Side-chain changes in a nanobody modelled against a sulfurtransferase

The surface covered by the nanobody lay on a sulfurtransferase from Planctomycetaceae bacterium. It comprised a helix near the start of the chain, the loop leading into it, and several later loops and helical segments, which together presented charged, polar and aromatic side chains.

Target sequence: MTKWKRLTSTAGIAVLVLLGSGCGQNRFQQEVETEKVAVKLARHMAEGEYEVISTAELKVLLEKKPEMVLVDAMPYEASFRKQHISGAVQFLFPKGTMETWDSGETAGKSEEEYEALLGEDKDKLVVVYCGFTACGRSHNAALWARRKGYKNVKRYPGGIYAWKGMGLPTVAAE

Starting nanobody (VHH) sequence: EVQLVESGGGLVQAGGSLRLSCVASGISLEDSAMAWYRQPPGNERDWVATIYGVVRKYADSVKGRFTVSRDNAKNTLYLQMNSLEPEDTATYYCWDEDDDIWGQGTLVTVSS

Folding the sequences together gives this model.
Amino acid sequence: MTKWKRLTSTAGIAVLVLLGSGCGQNRFQQEVETEKVAVKLARHMAEGEYEVISTAELKVLLEKKPEMVLVDAMPYEASFRKQHISGAVQFLFPKGTMETWDSGETAGKSEEEYEALLGEDKDKLVVVYCGFTACGRSHNAALWARRKGYKNVKRYPGGIYAWKGMGLPTVAAE
Amino acid sequence: EVQLVESGGGLVQAGGSLRLSCVASGISLEDSAMAWYRQPPGNERDWVATIYGVVRKYADSVKGRFTVSRDNAKNTLYLQMNSLEPEDTATYYCWDEDDDIWGQGTLVTVSS
């Protein structure tokens, strides 16, 4: 008896058994969810006219210590105070796209306060992040930085989750 | 502003099934890291399942029996619970991790 015949028949059966056990989505259904995240990110990049950066690229960038602003778009009490990337400054943005400025969604802060946070040099590097790739808070942070005239804006979509997933440290605030 | 309301709890026989719902307002679940926790009578809250982006994760005790999902159009998180055991008896909560907001909970009782 040869070993090669068993490999061709078991994959299909295993998939059917998993669906019957209530284990959630099969891999084809999971690919639909992956597509939604990818397409949304691509459309956000086109809308916001900003670049994206990976965890590995951001790590290297921060080691070079360039003139930059790193923005954490997460809530202060629930997230930033407990963990953030060292050197980040906090400015809350909502998860859904903020087409017009709504200070009720930014902890009472104005466009001008965001611009003041980013500084007067419109050519310096601005990097923004939030929790994870599907989180829309950092899209808003990048979108509004571009709208205020900052020319070198990068969104770090992996956020805190990917940063920790690569074993990189976070810091807390008091 | 963010509110989470669980429903669908009740009394069920061992081996039965139940689907819990968590309706969200003030946030979009599609953009959120959400979880189900449960608190057995007289015990601490235990993690059950997590959903964010493409990720679904389960506690070992429920893996293969429970399924977390969401309906983005209804902004509703679901927990499908199959092959229920008496040890699954608990108050079930949904949690918005990045806002640190909990629902009020829904009681599930599994009788033998």

Residues were numbered sequentially along each chain, without an antibody numbering scheme. All structures were predicted, and the differences in binding came from a computational model's scoring of those interfaces, not from measurement. Each design was made from, and compared with, the best one so far, termed the parent. All changes were in the binder.

1. V54P was predicted to improve binding, and this design became the parent. In CDR2, proline lay against E33 and T34 of the target helix, as valine had, while binder A33 lost contact with target Y161. These contacts did not explain the gain, although proline may have stiffened the loop in a suitable shape.

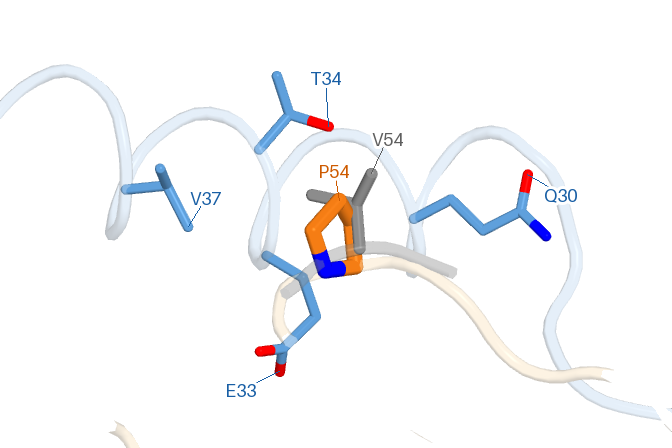
V54P beside target Q30, E33, T34 and V37, with the old side chain gray, the new one orange and target residues blue. Here and below, any dashes link polar atoms that lie close in one sampled model; a bond that most other predictions lack is treated as absent in the text.

2. D31Q/S32L, in CDR1, was predicted to impair binding severely and was discarded. Neutral Q31 lost the aspartate's salt bridge with target K40, though it formed hydrogen bonds to target K95 and G136. L32 rested against K95 without the serine's hydrogen bond. Binder D96 also lost its salt bridge with K95, suggesting that polar pairing around the target's lysines had been disturbed.

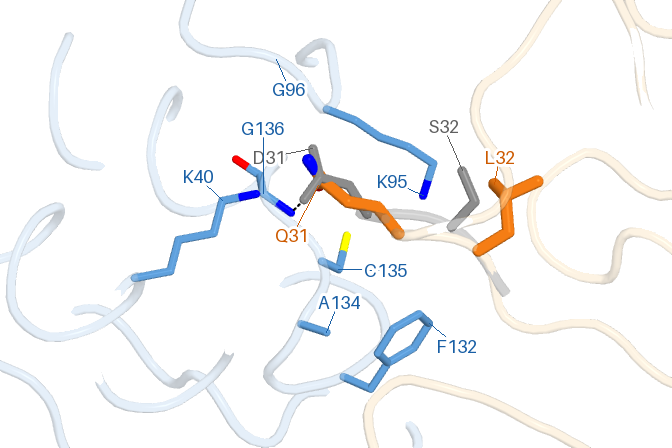
D31Q/S32L with target K40, K95, F132 and G136.

3. E30K/D99F was far inferior by the score, and the parent was retained. In CDR1, E30 had only grazed target A134, whereas D99 in CDR3 had formed salt bridges with target K95 and R137. The variant could not be placed reliably. Removing acids and adding a lysine plausibly clashed with this basic surface, but the changes could not be judged separately.

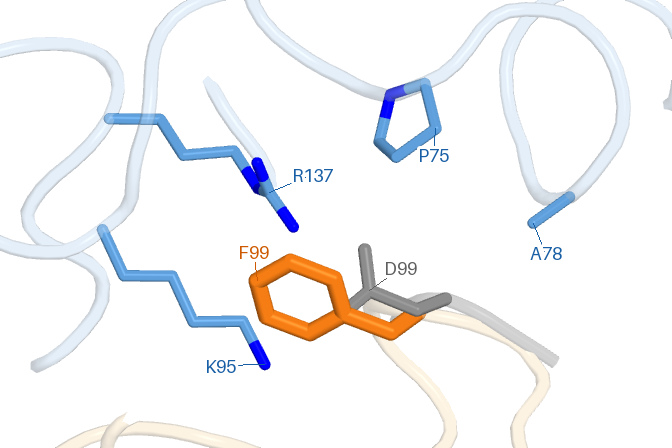
D99F laid onto the parent's pose, near target P75, A78, K95 and R137.

4. D31E/D98V was superior by the score and was carried forward. The longer E31 preserved the salt bridge with target K40 and reached the backbone of target G96 and G136 with hydrogen bonds. In CDR3, V98 gave up the aspartate's salt bridge with target K95 but stayed against target M74, a natural partner for a nonpolar side chain. Binder E30 now paired with K40 and binder A33 regained target Y161, while framework R70 lost a salt bridge with target E33. Either change could have supplied the gain.

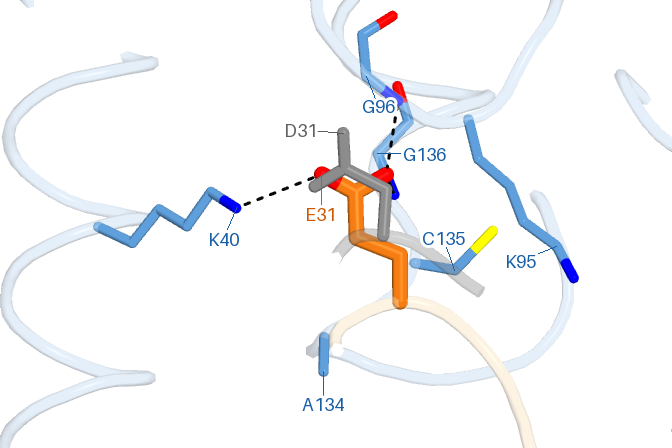
D31E with target K40, K95, G96 and G136.

5. R56K was predicted to be harmless but no advance, so the parent stood. At this CDR2 position, lysine remained against target Q25 without making the arginine's hydrogen bond to it. That bond therefore appeared to contribute little in this setting.

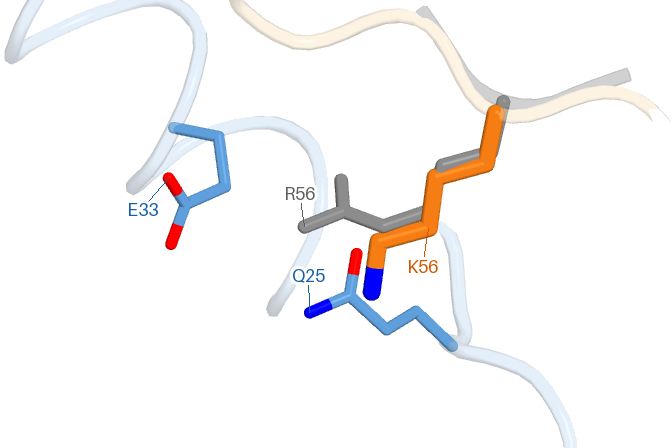
R56K beside target Q25 and E33.

6. Y58H left predicted binding essentially unchanged and was not adopted. The CDR2 tyrosine had made no persistent contact with the target, and histidine merely brushed target G24. The position seemed too peripheral for this exchange of rings to matter.

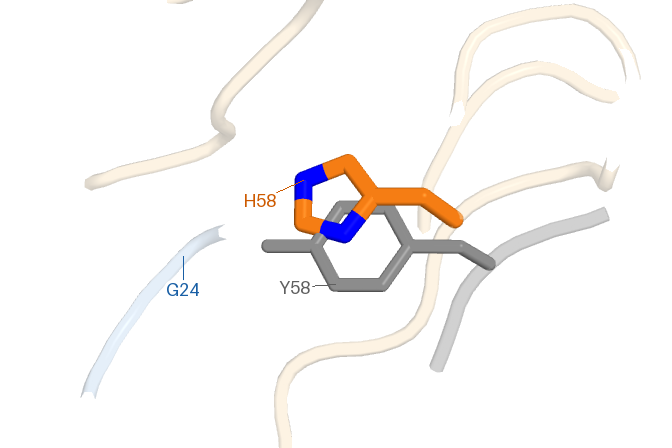
Y58H near target G24.

7. E30D/G53A/D99Y was predicted to be very harmful and was set aside. The shorter D30 lost the salt bridge with target K40, making a backbone hydrogen bond to target K95 instead. In CDR2, A53 only skimmed target V37 and A134, as glycine had. Y99 lay on target P75 and A78 in place of the aspartate's salt bridges with K95 and R137. The binder shifted, and its D96 parted from K95. The new ring contacts apparently could not compensate for the lost charge pairing.

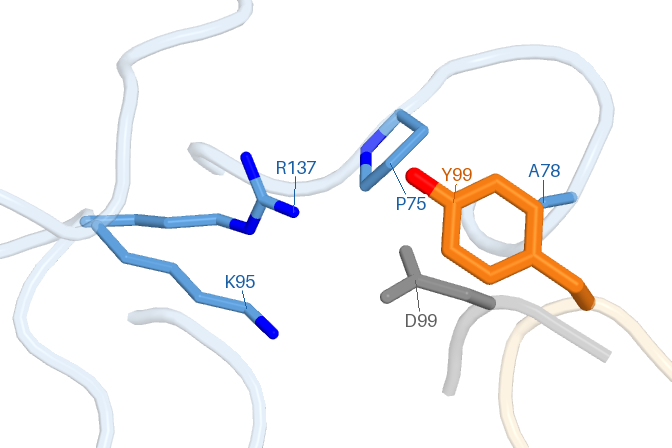
D99Y with target P75, A78, K95 and R137.

8. With A33F/Y52L, the design was greatly inferior by the score, and the parent stayed. Binder A33 in CDR1 and Y52 in CDR2 had both nestled against target F132 and Y161, but the variant had no dependable binding position. Phenylalanine may have crowded these rings, leucine may have fitted them less well than tyrosine, or both.

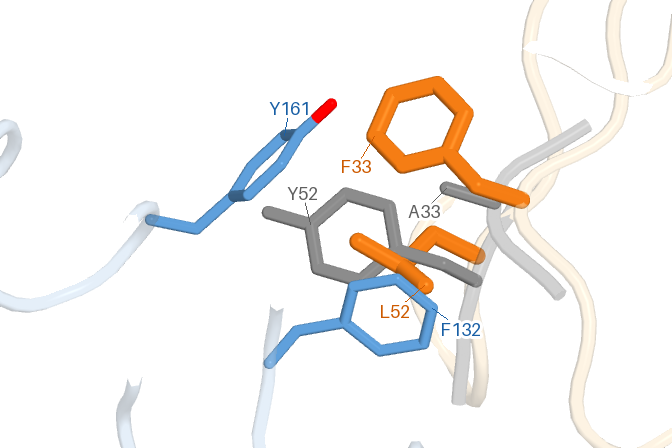
A33F/Y52L with target F132 and Y161.

9. S32D/Y52K/D99Y was predicted to impair binding greatly and was dropped. The changes replaced the serine bonded to target K95, the tyrosine against target F132 and Y161, and the aspartate paired with K95 and target R137. No credible complex emerged. Lysine was probably a poor substitute on the aromatic patch, but with several contact sites altered, no single cause could be identified.

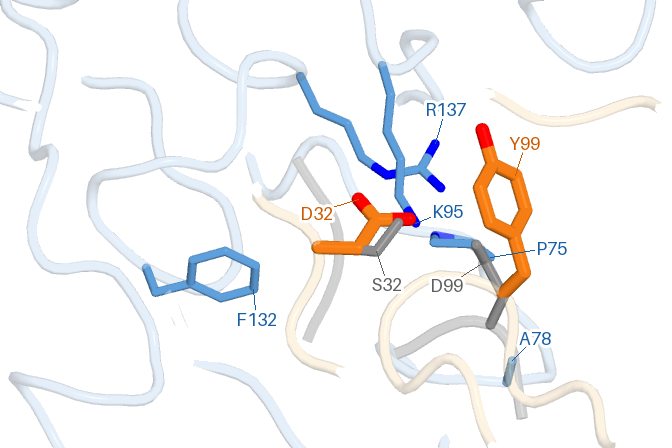
D99Y and S32D laid onto the parent's pose, near target P75, A78, K95, F132 and R137.

10. D96G, in CDR3, was predicted to be strongly harmful and was not kept. The aspartate's salt bridge with target K95 disappeared, and glycine made no lasting contact. As the binder moved, its E30 lost target K40 and its E31 lost target G96, although its R70 gained target E33 and its V98 reached target P75. This single change suggested that D96 anchored the arrangement, through its charge or by keeping the loop less flexible than glycine would.

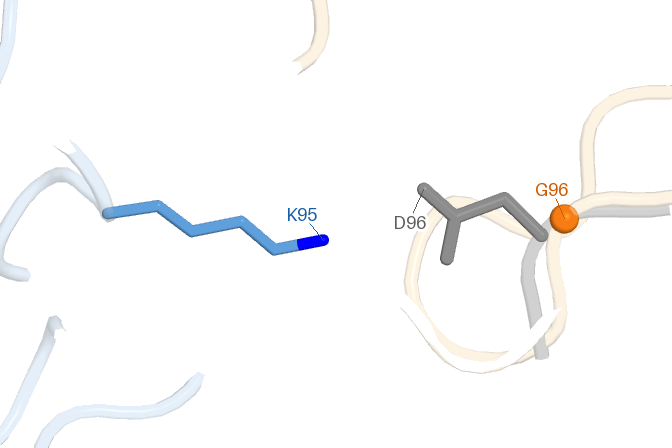
D96G beside target K95.

11. S32F/G53D/P54G scored as far inferior, leaving the parent in place. Binder S32 had bonded to target K95, G53 had lain near target V37 and A134, and P54 had rested on target E33 and T34. The variant's placement was too uncertain to assign contacts. Bulk at position 32, an acid near target E33 and a looser CDR2 were all possible causes.

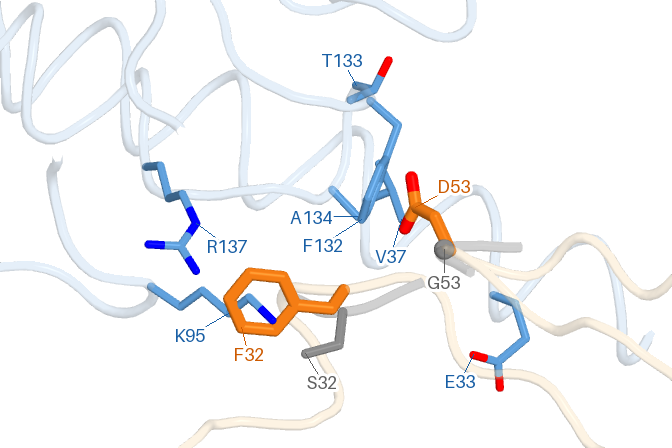
S32F and G53D laid onto the parent's pose, near target E33, V37, K95, F132 and A134.

12. I27D/R56W/K57E was predicted to be helpful and became the new parent. In CDR1, D27 lay against target K95 and formed a salt bridge with it, where isoleucine had made no regular contact. W56 kept a hydrogen bond to target Q25 and spread its broad ring across Q25 and target Q30. E57, like the lysine before it, stayed clear of the target. The binder shifted, restoring the pairing of its R70 with target E33. The added acid and the larger ring were both plausible contributors, but neither was tested alone.

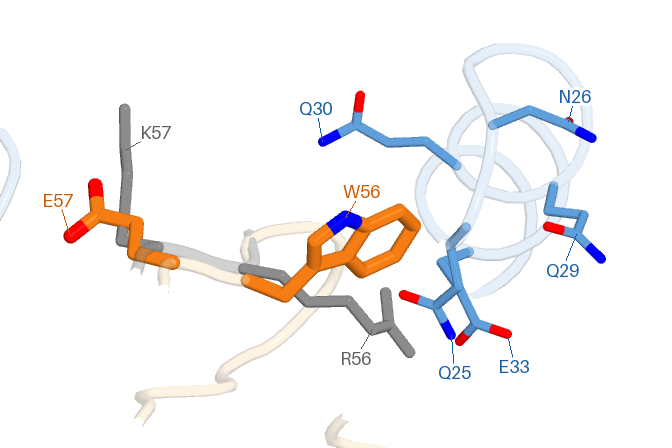
R56W and K57E with target Q25, N26, Q29, Q30 and E33.

13. D27E was about level with the parent by the score and was not taken up. Glutamate retained the salt bridge with target K95 but no longer nestled against it. An acid of either length appeared to serve here.

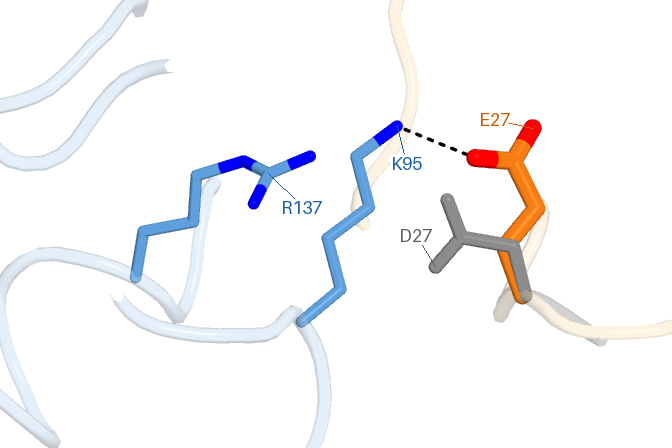
D27E with target K95 and R137.

14. S28T/E31D/W56E was predicted to impair binding substantially, so the parent remained. In CDR1, T28 was as marginal to target K95 as serine had been. D31 kept the salt bridge with target K40 but lost the hydrogen bonds to the backbone of target G96 and G136. E56 scarcely reached target Q25 and left target Q30 altogether. The binder moved, and its E30, P54 and R70 lost polar contacts. Reduced reach at position 31 and loss of the ring at 56 offered the likeliest explanations.

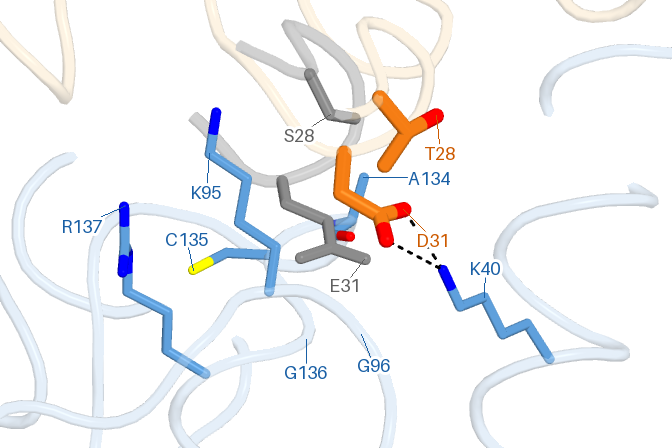
E31D and S28T with target K40, K95, G96, G136 and R137.

15. D27Y/W56Q was predicted to be harmful and was not retained. Y27 still touched target K95 but could not form a salt bridge. Q56 stayed against target Q25, losing the tryptophan's hydrogen bond and its contact with target Q30. The binder shifted, and its R70 separated from target E33. The result was consistent with a useful role for the acid, the tryptophan or both.

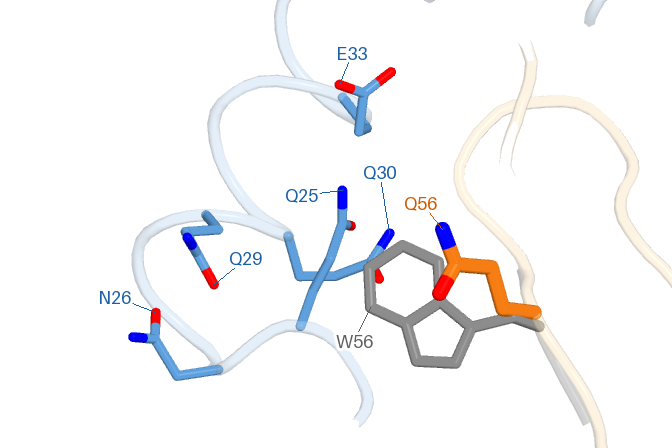
W56Q with target Q25, N26, Q29, Q30 and E33.

16. S32W was far inferior by the score and was discarded. Serine had formed a hydrogen bond to target K95, whereas the tryptophan variant yielded no trustworthy complex. Made alone, this change suggested that the site could not accommodate a large ring, needed the hydroxyl, or both.

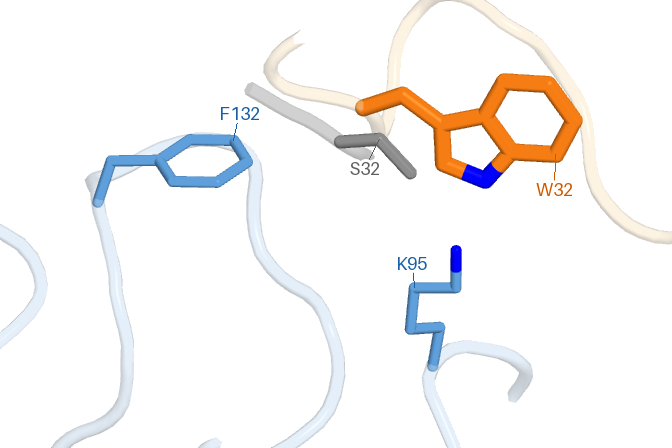
S32W beside target K95 and F132.

The best design overall was design 12, which carried I27D/D31E/V54P/R56W/K57E/D98V. It was far superior to the starting nanobody by the score, and its interface was predicted with confidence.

Final sequence: EVQLVESGGGLVQAGGSLRLSCVASGDSLEESAMAWYRQPPGNERDWVATIYGPVWEYADSVKGRFTVSRDNAKNTLYLQMNSLEPEDTATYYCWDEVDDIWGQGTLVTVSS

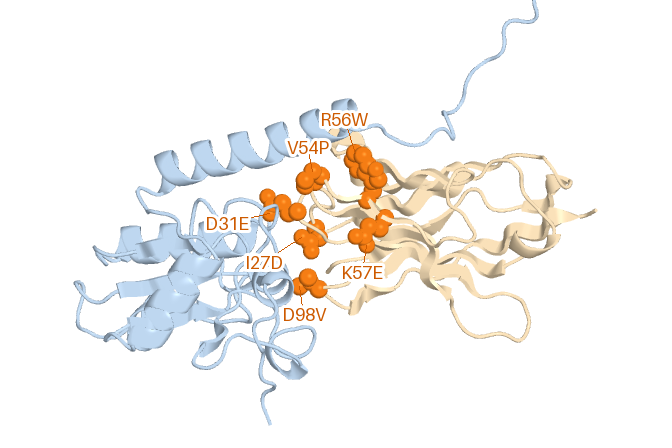
The whole final complex, with the target pale blue, the binder pale orange and side chains that differ from the start shown as orange spheres.

Overall, the predictions favored acidic binder residues facing the target's basic patch. D27, D96 and D99 paired with target K95, D99 also with R137, and E30 and E31 with K40. Either acid served at position 27, while glutamate at 31 had the reach to bond to the target backbone. Position 98 did not need a charge, with valine resting on target M74. Binder E97 and D100 engaged target Y161 and K82, respectively, but were never varied.

Alongside these charges, the favored binder had a small, polar S32 beside target K95, the pairing of A33 and Y52 against target F132 and Y161, proline at 54 on the target helix, and tryptophan at 56 over target Q25 and Q30. The predictions argued most directly against glycine at position 96 and tryptophan at 32. Designs that replaced D99 with an aromatic residue or removed Y52 also fared poorly, although always with other changes present.